The target is an ArsR family transcriptional regulator from unclassified Halobacteriales.

Target sequence: MDVSEIGSALSNDTRLNLITILLEEGPKTGKEAHELFVQRHEERRRQSIHSALETLVDADLLSKSYDTNVGGIVYEVRNPRLLIDLEEMDVELGS

Starting minibinder: MRIEVDPSSGRVSIDLLVFARAVLAARRGGPPSEVEEALFEFIFFRYDPREVFRLLRSLARRAQ

Predicted structure:
Amino acid sequence: MDVSEIGSALSNDTRLNLITILLEEGPKTGKEAHELFVQRHEERRRQSIHSALETLVDADLLSKSYDTNVGGIVYEVRNPRLLIDLEEMDVELGS
Amino acid sequence: MRIEVDPSSGRVSIDLLVFARAVLAARRGGPPSEVEEALFEFIFFRYDPREVFRLLRSLARRAQ
């Protein structure tokens, strides 16, 4: 996982708030994530939330999969642990 | 354990939720929450948590 991509993904309040939502509430569709974000934080267009979620997938912080029970794409945090190497200044998901 | 520190190697394993909340609080500049205070205690003994967050943000900006 590219440290630059993780750092970029973590430098934005919208993306950080989405990460907290998914960690607290578990896997969610883009619609559900948008609804929770608006309820907890502030108004955003659904496309803005979708773009933020896709950026987090591209940074390998979230995974997305098709869930047959929901009938759609569901996002979830790939790993709830962050490993920081302060000597190397390296960051990755995992224990 | 929400925060695990190996002082010999300088590695920190941290609950991503704890980390995300700490970054959000630092960006607001307000007083830290109880969770953030716990984070600062563990990291502060070895490393300044604001330096860690600053370096992460610096790395993100260089990747632009």

Every structure and outcome here was predicted by computer, and none was measured in an experiment.

Leu16→Tyr on the binder: predicted binding went down against the starting design, which remained the template, meaning the best design so far. Leu16, in the binder's first helix, had rested against target Ile19, Leu23 and Pro80 and made a backbone hydrogen bond with Pro80. The variant could not be placed reliably, perhaps because this nonpolar pocket had no good place for a hydroxyl.

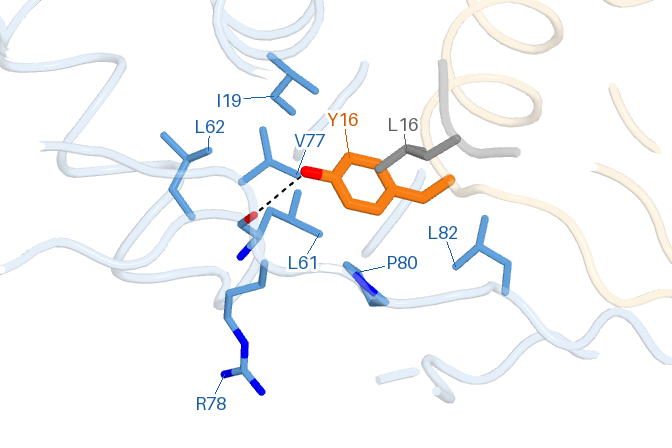
Leu16→Tyr near target Ile19, Val77 and Pro80, with the old side chain gray, the new one orange and target residues blue. Dashes in these pictures mark polar contacts in a single prediction; the discussion ignores those that don't recur across predictions.

Following Met1→Arg, the target was predicted to be bound better than by the template. The contacts did not explain why: Met1 had made a backbone hydrogen bond to target Arg81, whereas the arginine found no stable partner. This variant became the template.

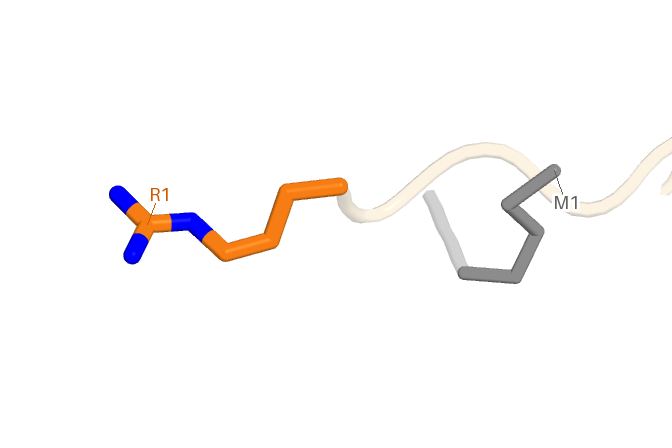
Met1→Arg, with the old binder laid onto the new pose and no target residue near enough to draw.

For binding to the target, Leu16→Phe, Ala20→Val and Arg46→Gly were together predicted to be beneficial, and all were kept. Phe16 retained the leucine's contacts and also reached target Val77, Leu82 and Leu93. A helical turn away, Val20 settled against target Leu16, which alanine had only grazed, while loop position 46 had no lasting contact before or after. Fuller hydrophobic packing was a plausible cause, though no substitution was isolated.

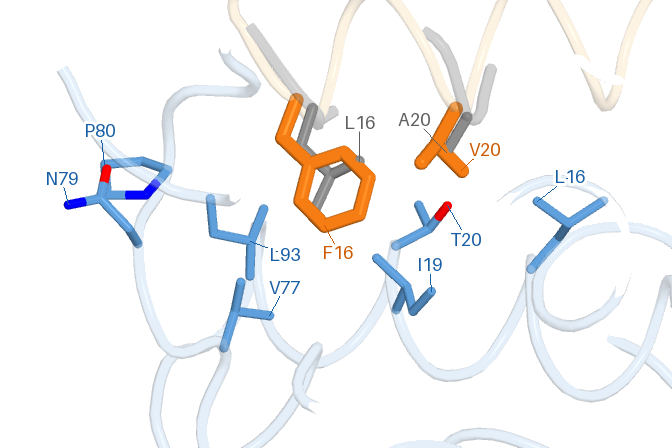
Leu16→Phe and Ala20→Val near target Leu16, Ile19, Val77, Pro80 and Leu93.

Introduced into the binder, Phe16→Ala and Tyr47→Gly compromised the predicted affinity. Alanine kept target Leu23 and Pro80 but lost Ile19, Val77, Leu82 and Leu93. Binder loop position 47 had no stable partner in either form, so the emptied pocket was the likelier cause.

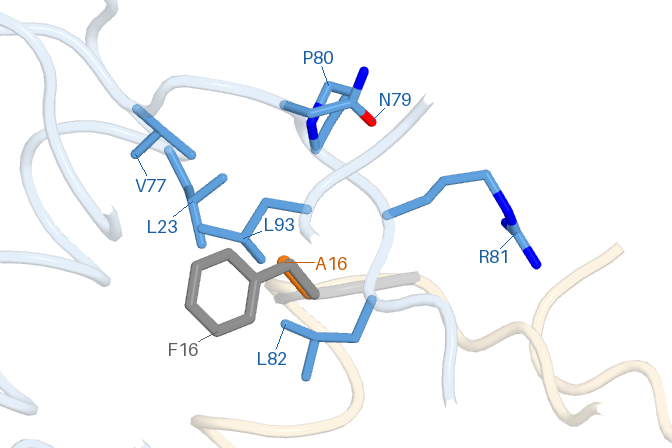
Phe16→Ala with target Leu23, Val77, Pro80, Leu82 and Leu93.

Val12→Trp, Ile14→Trp and Val20→Leu: a large predicted impairment, with no dependable pose. Binder Val12 and Ile14 had paired, backbone to backbone, with target Ile84 and Leu82, joining a strand from each protein. Two tryptophans may have crowded that seam, although the larger residue facing target Leu16 could also have contributed.

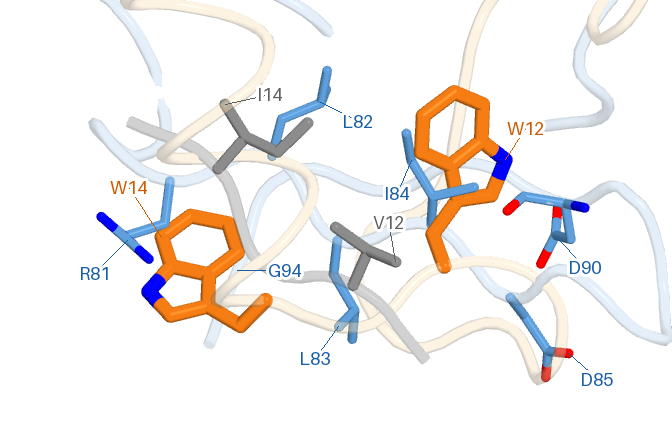
Ile14→Trp and Val12→Trp, laid onto the template's pose beside target Leu82, Leu83 and Ile84.

Arg2→Ser, Phe16→Asp and Arg27→Glu on the binder: predicted binding fell sharply, and no convincing complex emerged. Arg2 had only brushed target Arg81, but Phe16 had filled the nonpolar pocket and Arg27 had formed a salt bridge with target Asp13. Burying one carboxylate and pointing another at an aspartate were both likely to be costly.

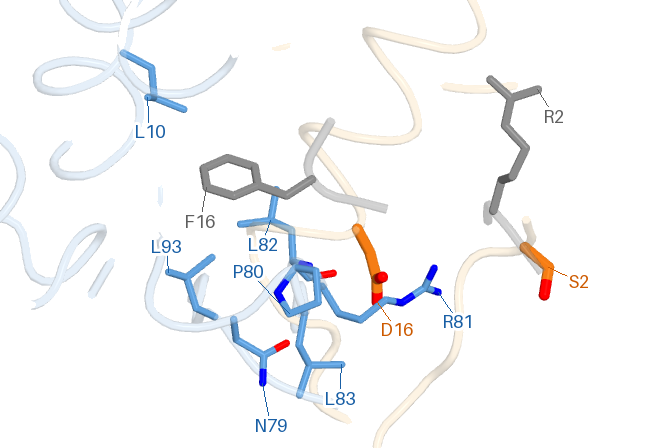
Phe16→Asp and Arg2→Ser, laid onto the template's pose near target Pro80, Arg81 and Leu82.

Following Asp15→Glu and Phe19→Leu, the target was expected to be bound less well than by the template. Glu15 gained a salt bridge with target Arg81, while Leu19, in the first helix, kept target Leu10 but lost Leu82. The new charge pair apparently did not make up for the missing ring.

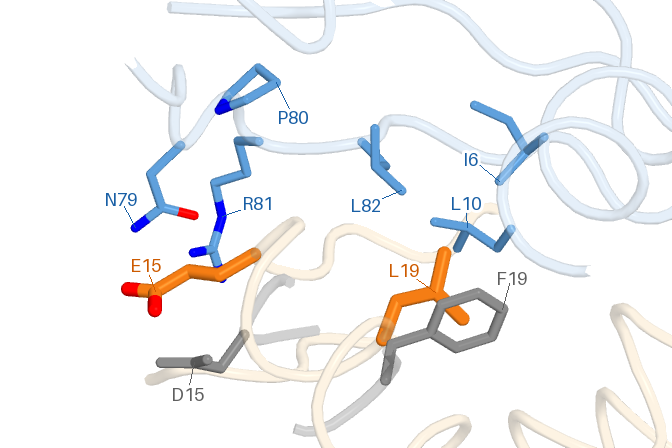
Phe19→Leu and Asp15→Glu with target Leu10, Arg81 and Leu82.

For binding to the target, Leu17→Tyr, Val20→Met and Val52→Trp were computed to be strongly detrimental. Binder Leu17 had lain across target Thr20, Leu23 and Glu24, and the valines had met target Leu16 and Leu86, respectively. All three replacements were larger, suggesting crowding, but the pose was too uncertain to confirm it.

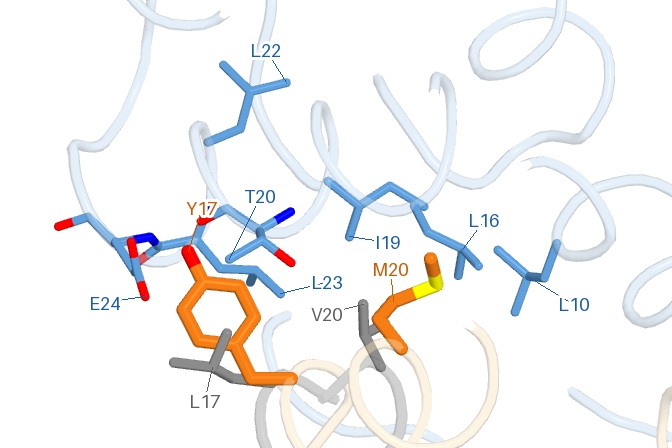
Leu17→Tyr and Val20→Met, laid onto the template's pose near target Leu16, Thr20, Leu23 and Glu24.

Introduced into the binder, Phe19→Ile and Arg27→Tyr severely compromised the modelled affinity and left no trustworthy pose. The first removed the ring that had touched target Leu10 and Leu82. The second removed the charge paired with target Asp13, on a side chain that also hydrogen-bonded to the target's Ser11 backbone. Either loss could have mattered.

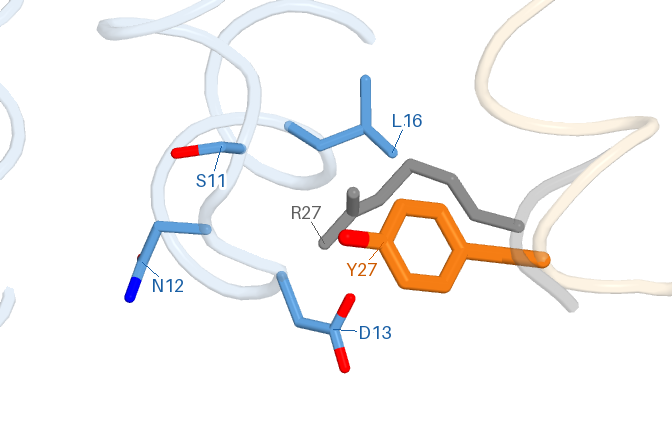
Arg27→Tyr beside target Ser11, Asn12, Asp13 and Leu16.

Phe16→Ala alone: a predicted impairment. The backbone hydrogen bond to target Pro80 survived, but packing again shrank to target Leu23 and Pro80. Removing the ring was therefore enough to hurt, without any change at binder position 47.

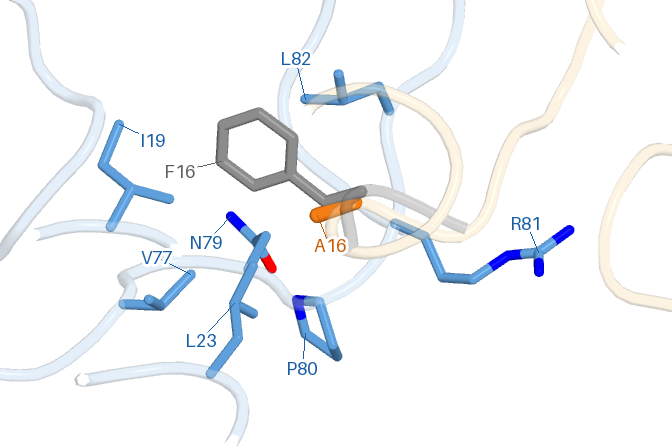
Phe16→Ala with target Ile19, Leu23, Val77 and Pro80.

Asp15→Tyr on the binder: modelled binding went down against the template. The aspartate, at the end of the pairing strand, had skimmed target Pro80 and Arg81, and the tyrosine leaned on Arg81. Binder Glu4 also gained a salt bridge to that arginine, so the contacts offered no clear reason for the decline.

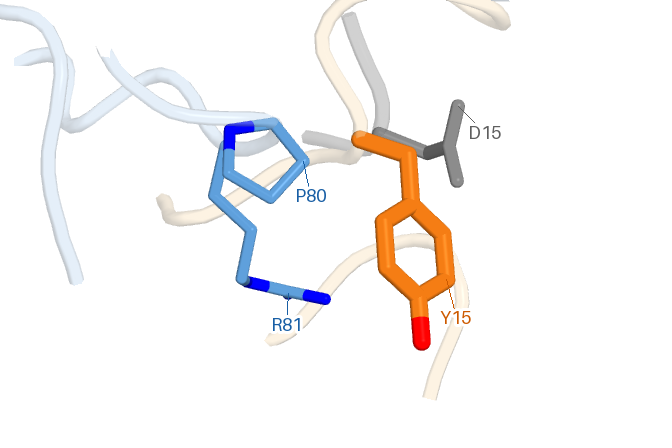
Asp15→Tyr beside target Pro80 and Arg81.

Following Arg2→Ala, Glu4→Gln and Phe44→Ser, the target was predicted to be bound about as well as by the template, which stayed unchanged. Ala2 made a backbone hydrogen bond to target Arg81, position 4 still only grazed that residue, and position 44 had no consistent contact either way.

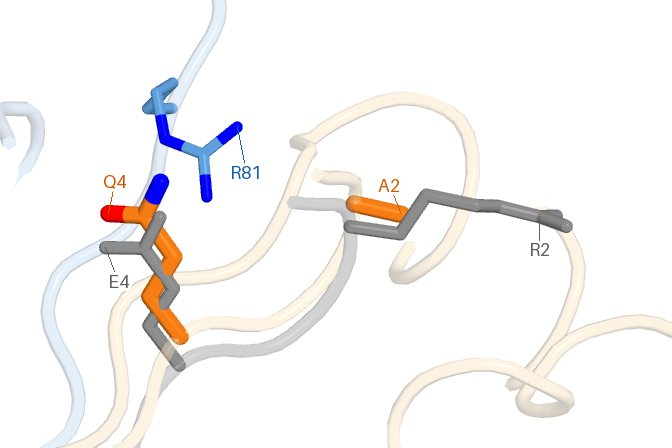
Arg2→Ala and Glu4→Gln near target Arg81.

For binding to the target, Phe53→Lys was predicted to be beneficial, and it was carried forward. The phenylalanine, in the third helix, had no regular partner, whereas lysine lay against target Leu86 and formed a salt bridge with Glu87. Its aliphatic stem and charged tip seemed well matched to this loop, where a hydrophobic residue adjoins an acidic one. Binder Phe42 also gained packing against target Val3 and Ile84.

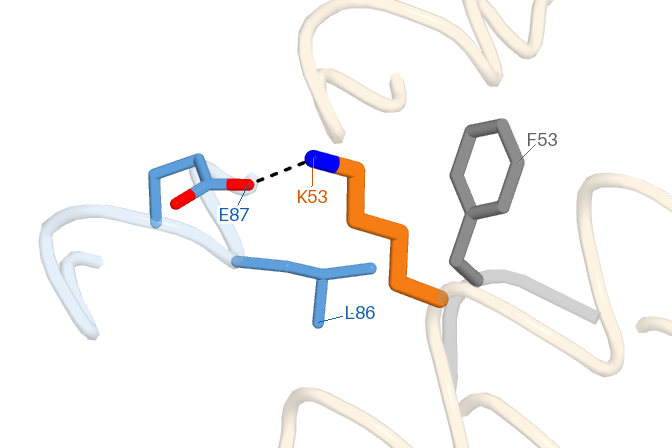
Phe53→Lys with target Leu86 and Glu87.

Introduced into the binder, Asp15→Ser and Arg57→Ala improved the computed affinity and gave the next template. Position 15 stayed at the fringe of target Pro80 and Arg81, and position 57 had no stable contact. Elsewhere, binder Pro49 picked up target Leu86, but the substituted residues' own contacts did not explain the gain.

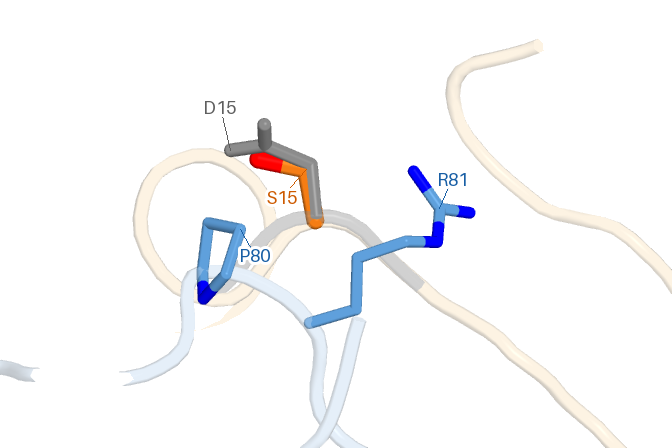
Asp15→Ser beside target Pro80 and Arg81.

Ser13→Asp, Phe16→Met and Leu39→Val: a large computed impairment. Asp13 traded serine's hydrogen bonds to target Arg81 for a salt bridge. Met16 touched target Pro80 and Leu82 but gave up Leu61, Val77, Arg81 and Leu93, and the shorter Val39, in the second helix, no longer reached target Ile84. Thinner hydrophobic packing at two sites was a reasonable suspect.

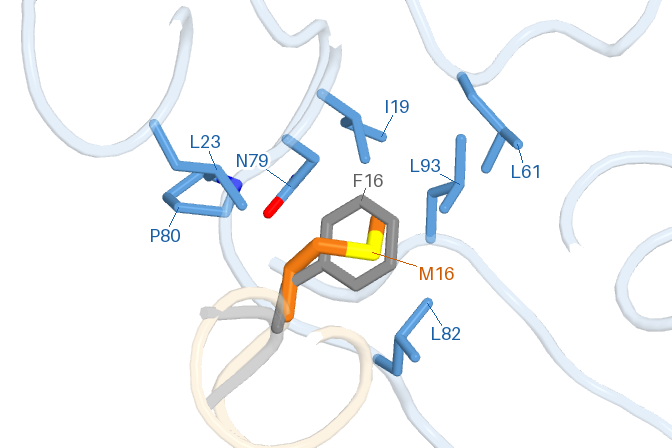
Phe16→Met among target Ile19, Leu23, Leu61, Leu82 and Leu93.

Arg1→Gln, Phe16→Met and Leu56→Tyr on the binder: predicted binding dropped far below the template's. Position 1 lost the backbone hydrogen bond it had by then formed with target Arg81, and position 56 lost a glancing contact with target Leu86. Methionine again missed target Leu61, Val77 and Leu93, hinting that a flexible chain replaced the ring poorly, though it was never tested alone.

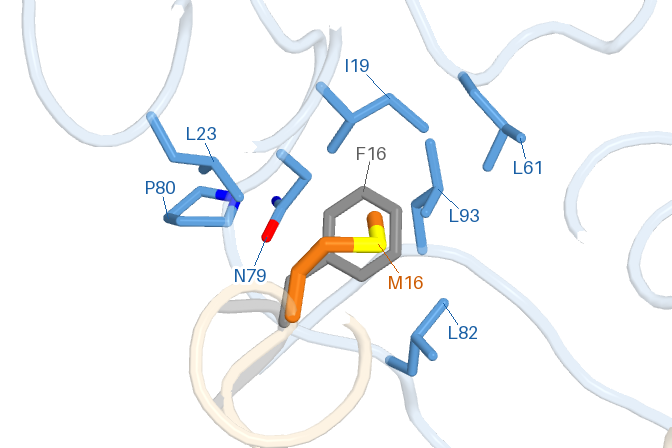
Phe16→Met with target Leu23, Pro80, Leu82 and Leu93.

Following Ser9→Thr, Val23→Ala and Phe42→Tyr, the target was expected to be bound worse than by the template. Thr9 remained at the edge of the interface, and Ala23 still met target Leu16. Tyr42, in the second helix, kept target Val3, Ile84, Leu86 and Met89 and added a hydrogen bond to the Asp85 backbone, but binder Val12 lost its packing against target Ile84.

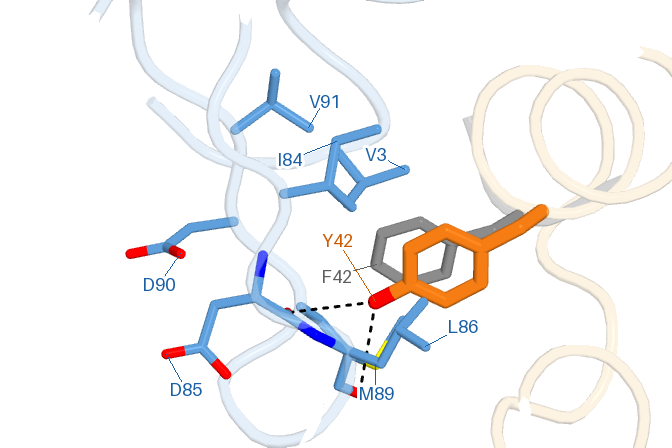
Phe42→Tyr with target Val3, Ile84, Asp85, Leu86 and Met89.

For binding to the target, Phe42→Tyr by itself was predicted to be detrimental. Here the tyrosine made no hydrogen bond to the target and lost target Met89, while binder Val12 again lost its packing against target Ile84. In both variants, the hydroxyl may have disturbed a snug hydrophobic cluster.

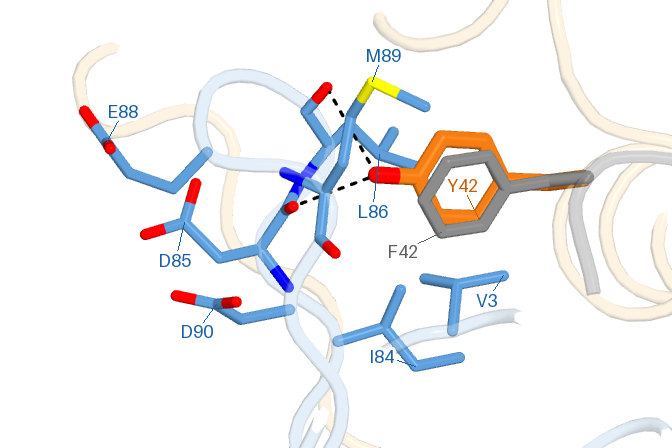
Phe42→Tyr near target Val3, Ile84, Leu86 and Met89.

Introduced into the binder, Ser58→Glu, Leu59→Ala and Ala60→Leu improved the predicted affinity, and all three were kept. None of these third-helix positions held a contact with the target before or after, and binder Phe16 merely exchanged target Leu61 for Leu10. The effect was presumably indirect.

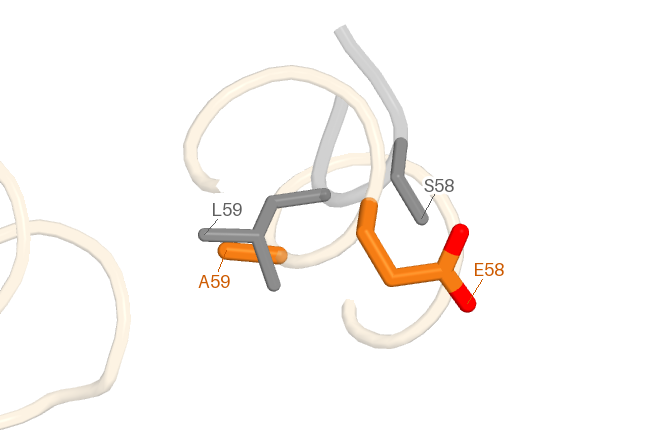
Ser58→Glu and Leu59→Ala, with no target residue near enough to draw.

That variant was the best overall, with predicted binding far better than the starting design's and a confidently modelled interface. It carried Met1→Arg, Asp15→Ser, Leu16→Phe, Ala20→Val, Arg46→Gly, Phe53→Lys, Arg57→Ala, Ser58→Glu, Leu59→Ala and Ala60→Leu.

Final sequence: RRIEVDPSSGRVSISFLVFVRAVLAARRGGPPSEVEEALFEFIFFGYDPREVKRLLAEALRRAQ

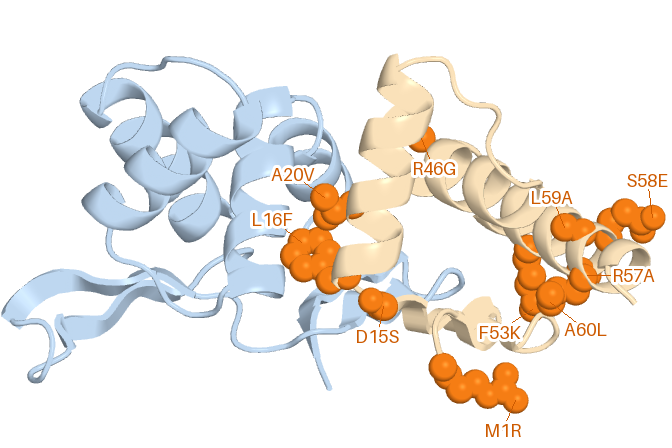
The final complex, with the target pale blue, the binder pale orange and side chains that differ from the start as orange spheres.

Overall, the predictions favored a binder that paired a strand with the target's and covered the neighboring hydrophobic surface with helices. Binder Gly10, Val12 and Ile14 supplied backbone hydrogen bonds to target Leu86, Ile84 and Leu82. The best-supported side-chain preferences were phenylalanine at binder position 16, in the pocket lined by target Ile19, Leu23, Val77 and Leu93, and phenylalanine over tyrosine at binder position 42. The favored designs also kept Phe19, with moderately sized aliphatic residues at 17 and 20. Around that core they matched charges, with binder Arg11, Arg21, Arg27 and Lys53 facing target Asp85, Glu24, Asp13 and Glu87, respectively, although only Lys53 was tested alone.

The predictions disfavored alanine or tyrosine at binder position 16 and tyrosine at 15. On the less direct evidence of combined substitutions, they also argued against methionine or aspartate at 16, tryptophans on the pairing strand, extra bulk at 17, 20 and 52, and replacing Phe19 or Arg27. An added hydrogen bond or salt bridge did not rescue predicted binding in the variants that weakened the packing around the binder's aromatic core.